Researcher: The target is the [ribosomal protein bS18]-alanine N-acetyltransferase of a Gammaproteobacteria bacterium: MTPECMTLADVPRVAFIESRVSLSPWSQAIFRDCLKAKYHCWVYRADQVSAYLVLSCAAEEAHLLNIAVDPKEQGKGLGGKFLDFAIAQGREERVRRIFLEVRPSNRRAQALYRSRGFALLHERKDYYGPPHPENALVFFLDL

The starting minibinder, 91 residues long, is: SKRKLLSQKLMAEFKPSIDFREIDKDEALELFERRLDSFVDDYVEETGADKDEVRDDFKDFIDEYLDEQFESGAGEFSILEFIEKALDYLD

Where does it sit?

Modeller: Its first helix and the following loop lie against target Ser56 to Leu65, Trp26 and Glu101. Its second helix meets target Arg124 to Gly129, and its fourth meets target Ile30 and Asp33. All structures and binding effects here come from prediction, not laboratory measurement.

Researcher: Is a mutant with binder methionine 11 to asparagine, alanine 12 to glutamate and phenylalanine 77 to tyrosine likely to harm binding?

Modeller: Yes, likely very harmful, and no reliable complex emerges. Met11 normally rests against target Trp26, Tyr39 and Leu65, and Ala12 against target His63. Polar replacements may suit that largely hydrophobic patch poorly.

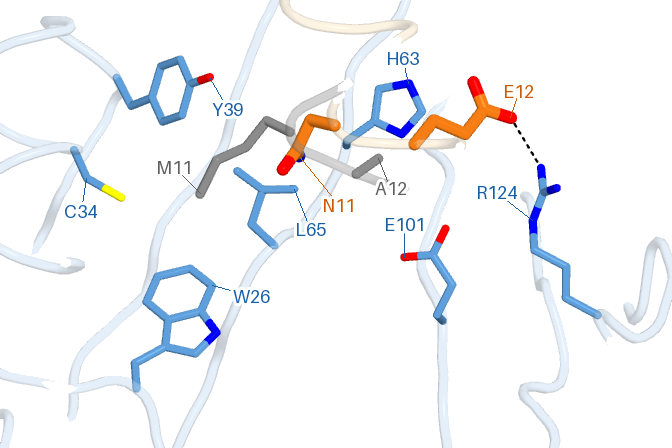
Methionine 11 to asparagine and alanine 12 to glutamate near target Trp26, His63 and Leu65, with old side chains gray, new ones orange and target residues blue. Only one of the repeated predictions is pictured each time, with dashes for its possible hydrogen bonds; a bond that most other predictions lack is treated as absent in the text.

Researcher: With arginine 35 to methionine, glutamate 76 to leucine and isoleucine 79 to tyrosine, does the binder become less sticky?

Modeller: Yes, far less sticky in the prediction, with no dependable placement. Methionine cannot reproduce Arg35's hydrogen bond to the target Tyr127 backbone, and tyrosine may crowd target Ile30, which Ile79 touches.

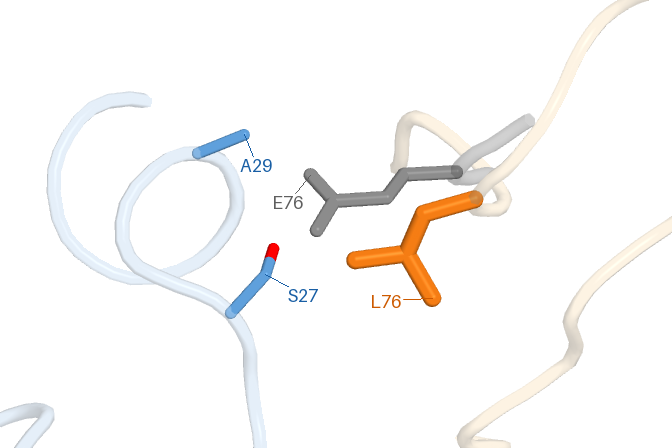
Glutamate 76 to leucine, overlaid on the earlier pose near target Ser27 and Ala29.

Researcher: Would lysine 4 to asparagine, serine 7 to valine and glutamate 13 to tryptophan leave it binding any differently?

Modeller: Yes, much more weakly, as modelled. Asn4 lets go of target Ala58, Val7 remains peripheral, and Trp13 gives up the salt bridge to target Arg124. Binder Asp42 picks up that arginine, but binder Met11 loses target Trp26 and Leu65.

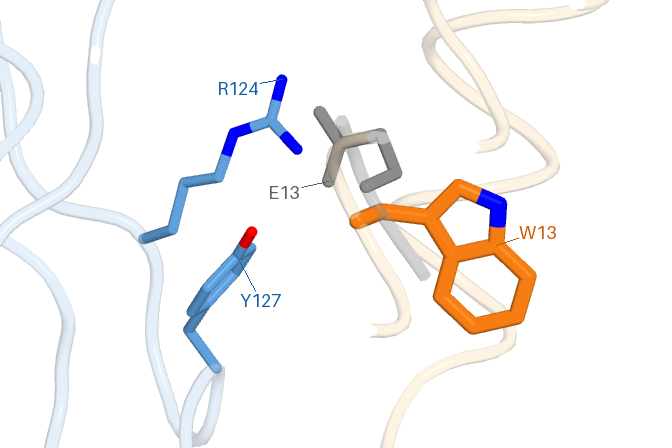
Glutamate 13 to tryptophan beside target Arg124 and Tyr127.

Researcher: Do lysine 4 to arginine, lysine 15 to phenylalanine and glutamate 76 to aspartate bring stronger binding?

Modeller: No, predicted binding weakens. Lys15 lays its chain along target Trp26 and Leu65, pairs with target Glu101 and hydrogen-bonds to target Tyr127. Phe15 only grazes Trp26, a loss that probably outweighs Arg4's new bond to the target Cys57 backbone.

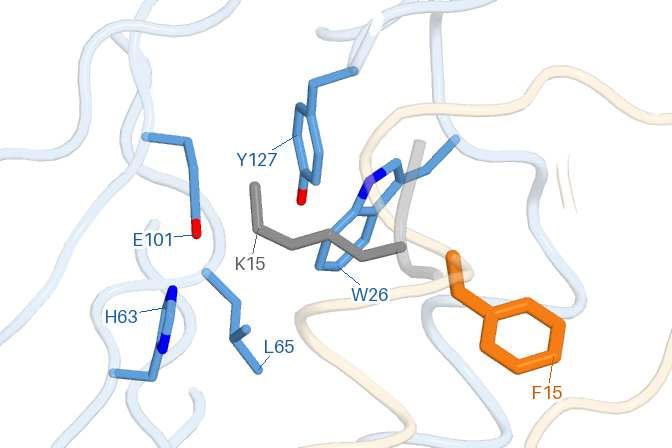
Lysine 15 to phenylalanine among target Trp26, Leu65, Glu101 and Tyr127.

Researcher: Are lysine 15 to tyrosine, isoleucine 23 to methionine and arginine 34 to lysine likely to be harmful?

Modeller: Yes, likely severely so. Tyr15 touches target Trp26 and Tyr127 but offers no charge for Glu101. Met23 leaves target Pro130, and Lys34, though still positive, loses arginine's salt bridge and hydrogen bond to target Asp126.

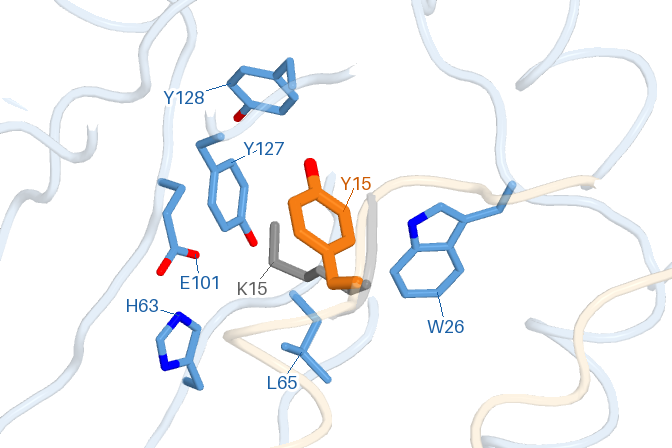
Lysine 15 to tyrosine near target Trp26, Glu101 and Tyr127.

Researcher: Does it become less sticky with leucine 5 to lysine, phenylalanine 77 to leucine and isoleucine 79 to proline?

Modeller: Yes, it is predicted to be less sticky. Leu5 covers target Ala58, Ala59 and Glu61, whereas Lys5 hardly reaches that surface. Positions 77 and 79 meet target Ile30 much as before, so the lost leucine packing is a plausible cause.

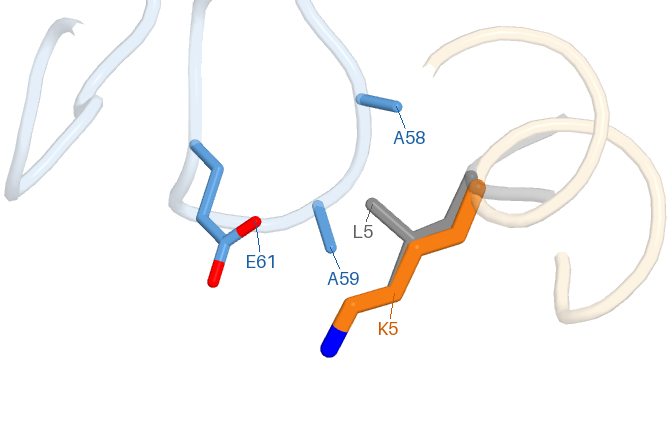
Leucine 5 to lysine beside target Ala58, Ala59 and Glu61.

Researcher: Would lysine 15 to tyrosine with arginine 35 to tryptophan change binding?

Modeller: Yes, it is expected to be much weaker, and the binder's position becomes uncertain. Two flexible, positive side chains that both hydrogen-bond to target Tyr127 become bulky rings, which probably cannot replace those polar contacts.

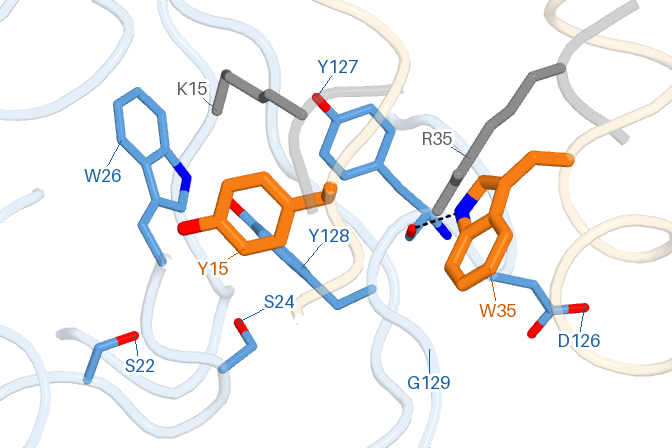
Lysine 15 to tyrosine and arginine 35 to tryptophan near target Trp26 and Tyr127.

Researcher: Do lysine 9 to arginine, leucine 31 to methionine and serine 78 to arginine bring stronger binding?

Modeller: Yes, stronger binding is predicted, and this mutant becomes the running best. Arg9 keeps the salt bridge to target Glu61, and Met31 touches target Pro130 instead of Gly129. Where Ser78 only skims target Asp33, Arg78 pairs with it and leans on target Ala29. Binder Leu80 also gains target Cys34 and Tyr39, though two hydrogen bonds elsewhere go. No single substitution can take the credit.

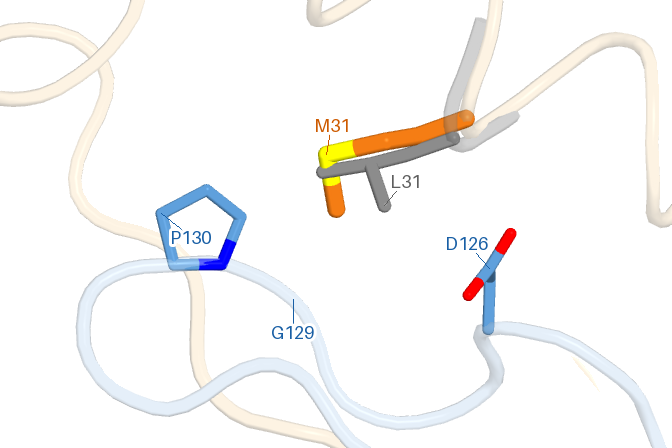
Leucine 31 to methionine near target Gly129 and Pro130.

Researcher: On that background, are lysine 15 to tryptophan, arginine 35 to phenylalanine and arginine 78 to methionine likely to hurt?

Modeller: Yes, likely a great deal. The salt bridges to target Glu101 and Asp33 vanish, as does the bond to target Tyr127. The binder shifts, and its Gln8 loses hydrogen bonds to target Ser56 and Cys57.

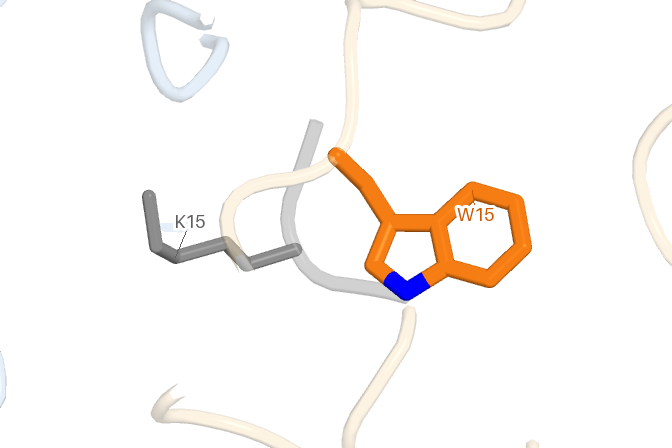
Lysine 15 to tryptophan with the two binders overlaid and no target residue close enough to draw.

Researcher: With methionine 11 to phenylalanine, glutamate 13 to isoleucine and arginine 78 to serine, is it less sticky?

Modeller: No, about equally sticky in the prediction, so the running best stays. Phe11 keeps methionine's partners and adds target Ile30 and Cys34. That packing, and restored polar contacts from binder Lys15 and Arg34, may offset the lost salt bridges to target Arg124 and Asp33.

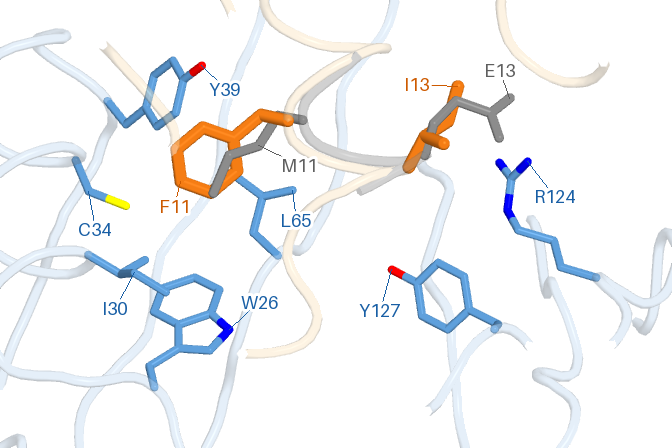
Methionine 11 to phenylalanine and glutamate 13 to isoleucine near target Trp26, Tyr39 and Arg124.

Researcher: Would arginine 9 to asparagine, glutamate 22 to isoleucine and arginine 78 to tyrosine make any difference?

Modeller: Yes, modelled binding is far weaker, without a trustworthy pose. The positive partners of target Glu61 and Asp33 disappear together, which may matter more than changing the peripheral Glu22.

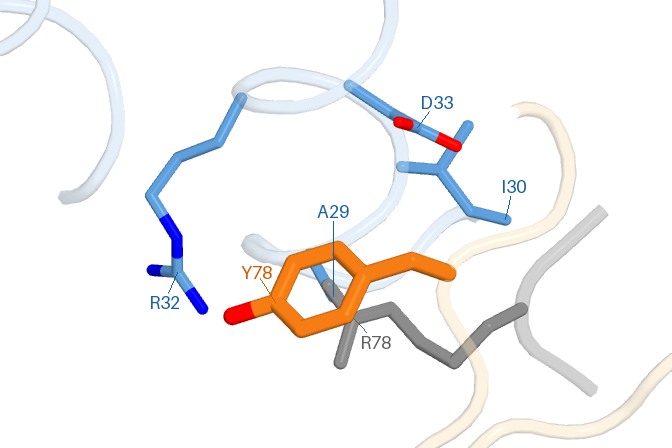
Arginine 78 to tyrosine near target Ala29 and Asp33.

Researcher: Do leucine 5 to phenylalanine and glutamate 76 to tyrosine strengthen binding?

Modeller: No, predicted binding falls sharply and no convincing arrangement appears. Leu5 sits on target Ala58 and Ala59, and Glu76 hydrogen-bonds to target Ser27. Rings might fit badly at either spot, but the contacts do not settle it.

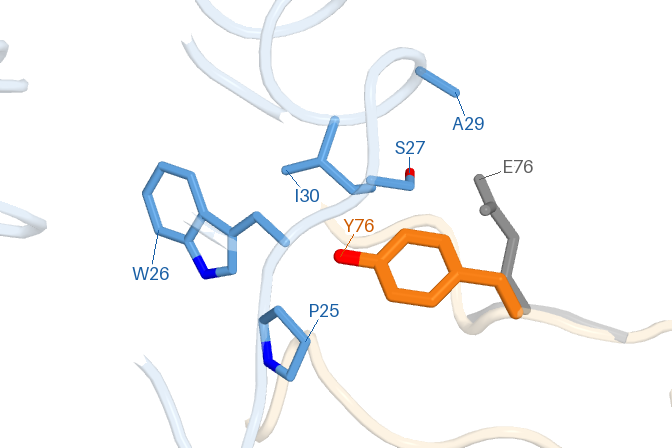
Glutamate 76 to tyrosine, overlaid on the earlier pose near target Trp26 and Ser27.

Researcher: Are leucine 5 to serine, serine 7 to alanine and arginine 34 to glutamine likely to be harmful?

Modeller: Yes, likely harmful. Ser5 seems too small to cover target Ala58 and Ala59, and Gln34 loses arginine's hold on target Asp126. Position 7 still just brushes target Tyr39.

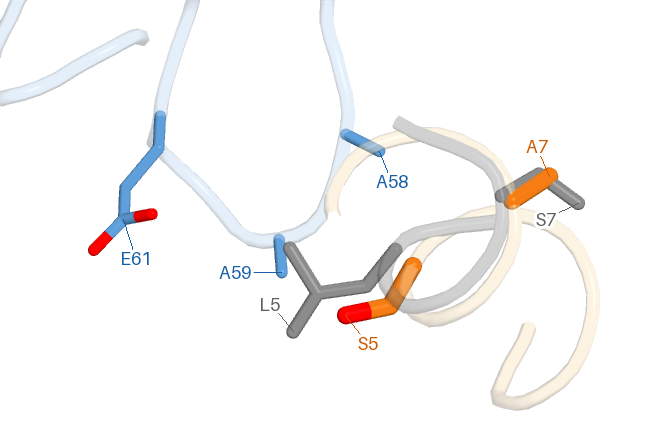
Leucine 5 to serine and serine 7 to alanine near target Ala58, Ala59 and Glu61.

Researcher: Does it become less sticky with proline 16 to leucine and isoleucine 79 to proline?

Modeller: No, it is predicted to be stickier, and this is the new running best. Pro79 nestles against target Ile30, which Ile79 only grazes on this background, while Leu16 gives up proline's packing on target Tyr127 and Tyr128. Proline may suit the start of the fourth helix, but it also appears in a mutant predicted to be weaker, and the contacts do not fully explain the gain.

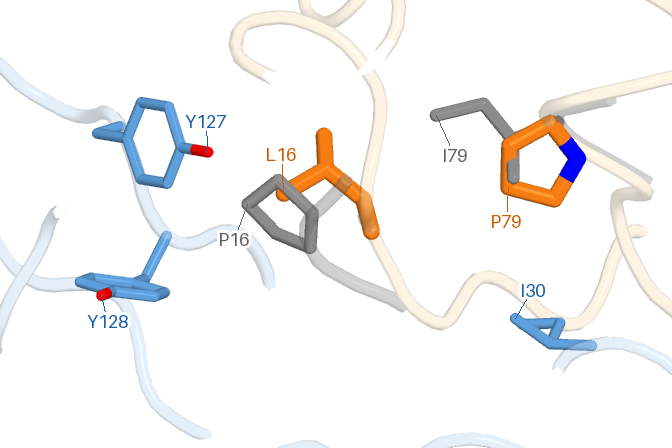
Proline 16 to leucine and isoleucine 79 to proline near target Ile30, Tyr127 and Tyr128.

Researcher: Would glutamine 8 to methionine, methionine 11 to phenylalanine and glutamate 45 to alanine leave it binding differently from that running best?

Modeller: Yes, much more weakly, according to the model. Gln8 hydrogen-bonds to target Ser56 and the backbone of Cys57, Ala58 and Glu61. Met8 fills the same place without those bonds. Phe11 again broadens its packing, and position 45 has no lasting target contact either way.

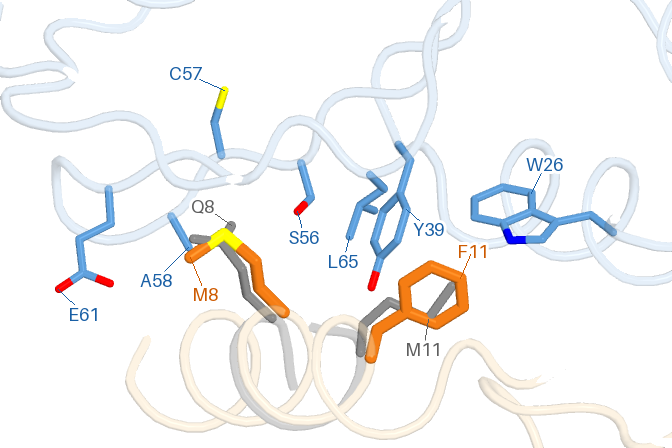
Glutamine 8 to methionine and methionine 11 to phenylalanine near target Trp26, Ser56 and Cys57.

Researcher: Do glutamine 8 to leucine and leucine 80 to aspartate bring stronger binding?

Modeller: No, computed binding is far weaker, with no credible docked position. Leucine cannot make glutamine's side-chain hydrogen bonds. Leu80 lies against target Asp33, Cys34 and Tyr39, so aspartate would probably sacrifice packing and put like charges together.

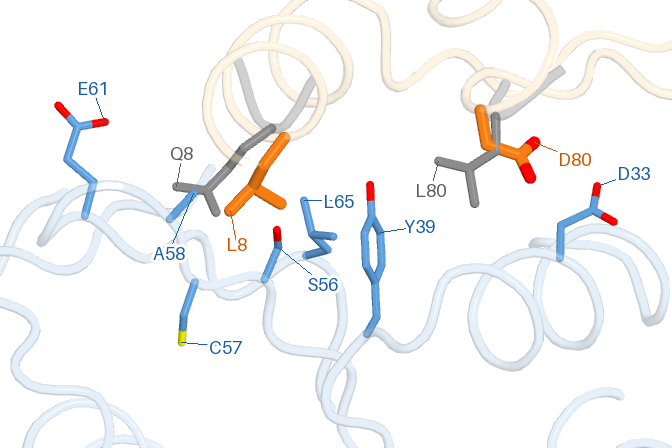
Glutamine 8 to leucine and leucine 80 to aspartate, overlaid on the earlier pose near target Asp33, Tyr39 and Ser56.

Researcher: Is glutamine 8 to methionine with lysine 15 to alanine likely to hurt?

Modeller: Yes, likely badly. Met8 again packs without hydrogen bonding, and Ala15 keeps target Trp26 but cannot reach Glu101 or Tyr127. Binder Met11 and Met31 also lose packing.

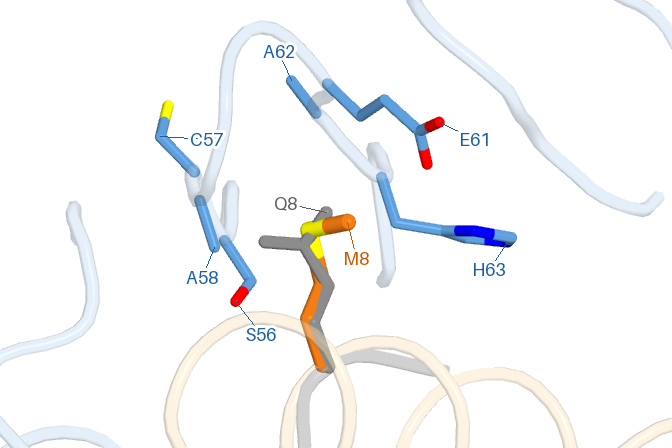
Glutamine 8 to methionine among target Ser56, Cys57, Ala58 and Glu61.

Researcher: With leucine 5 to tyrosine, arginine 9 to glycine and alanine 12 to valine, is it less sticky?

Modeller: Yes, less sticky in the prediction. Tyr5 still packs, and Val12 keeps alanine's contacts with target His63 and Tyr127. Gly9, however, drops the salt bridge to target Glu61 and may loosen the helix, where binder Gln8 loses its bond to that residue's backbone.

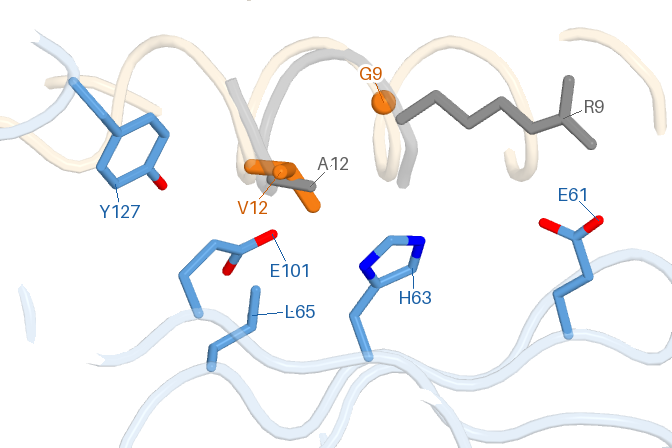
Alanine 12 to valine and arginine 9 to glycine near target Glu61, His63 and Tyr127.

Researcher: Would glutamine 8 to methionine and methionine 11 to phenylalanine, with nothing else, change binding?

Modeller: Yes, predicted binding is much weaker. Phe11 retains the hydrophobic patch around target Trp26, while Met8 lacks the hydrogen bonds around target Ser56. Since Phe11 is tolerated in an earlier mutant, losing glutamine is the likelier cause, though it is never changed alone.

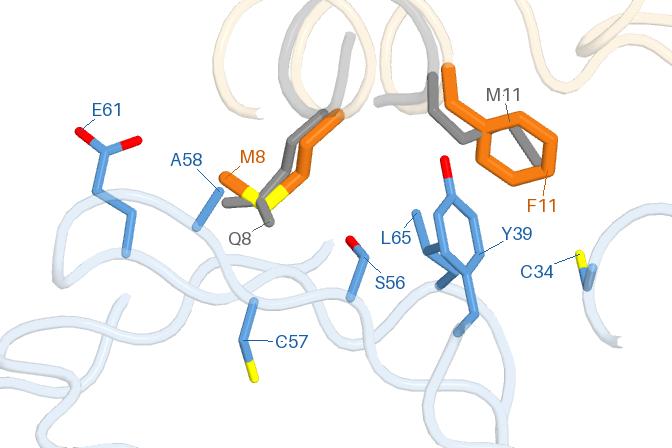
Glutamine 8 to methionine and methionine 11 to phenylalanine near target Tyr39, Ser56 and Leu65.

Researcher: Which design is best overall?

Modeller: The one carrying lysine 9 to arginine, proline 16 to leucine, leucine 31 to methionine, serine 78 to arginine and isoleucine 79 to proline. It is predicted to bind far better than the start, with a confidently modelled interface: SKRKLLSQRLMAEFKLSIDFREIDKDEALEMFERRLDSFVDDYVEETGADKDEVRDDFKDFIDEYLDEQFESGAGEFRPLEFIEKALDYLD

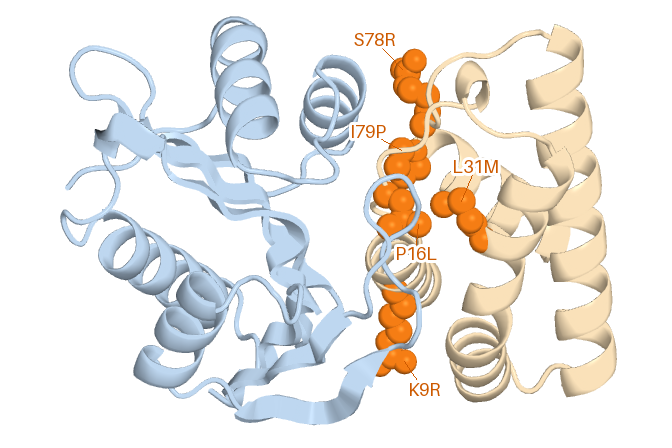
The final complex, with the target pale blue, the binder pale orange and side chains that differ from the start as orange spheres.

Researcher: What does this target want from a binder?

Modeller: With the caveat that substitutions always come in groups, the predictions favor two polar anchors: binder Gln8, bonding to the target strand around Ser56, and binder Lys15, reaching past target Trp26 to Glu101. Between them, position 11 wants a sizeable hydrophobic side chain, methionine or possibly phenylalanine, and position 12 does best small.

Around that core, they favor a positive residue at binder position 9 for target Glu61, and arginines at 34 and 35 for target Asp126 and Tyr127. Binder Leu5, Met31, Pro79 and Leu80 supply nonpolar packing. The salt bridges from binder Glu13 and Arg78 look more negotiable.

They disfavor trading the polar anchors for hydrophobic side chains, placing rings at 15 or 35, and putting polar or charged residues at 5, 11 or 80.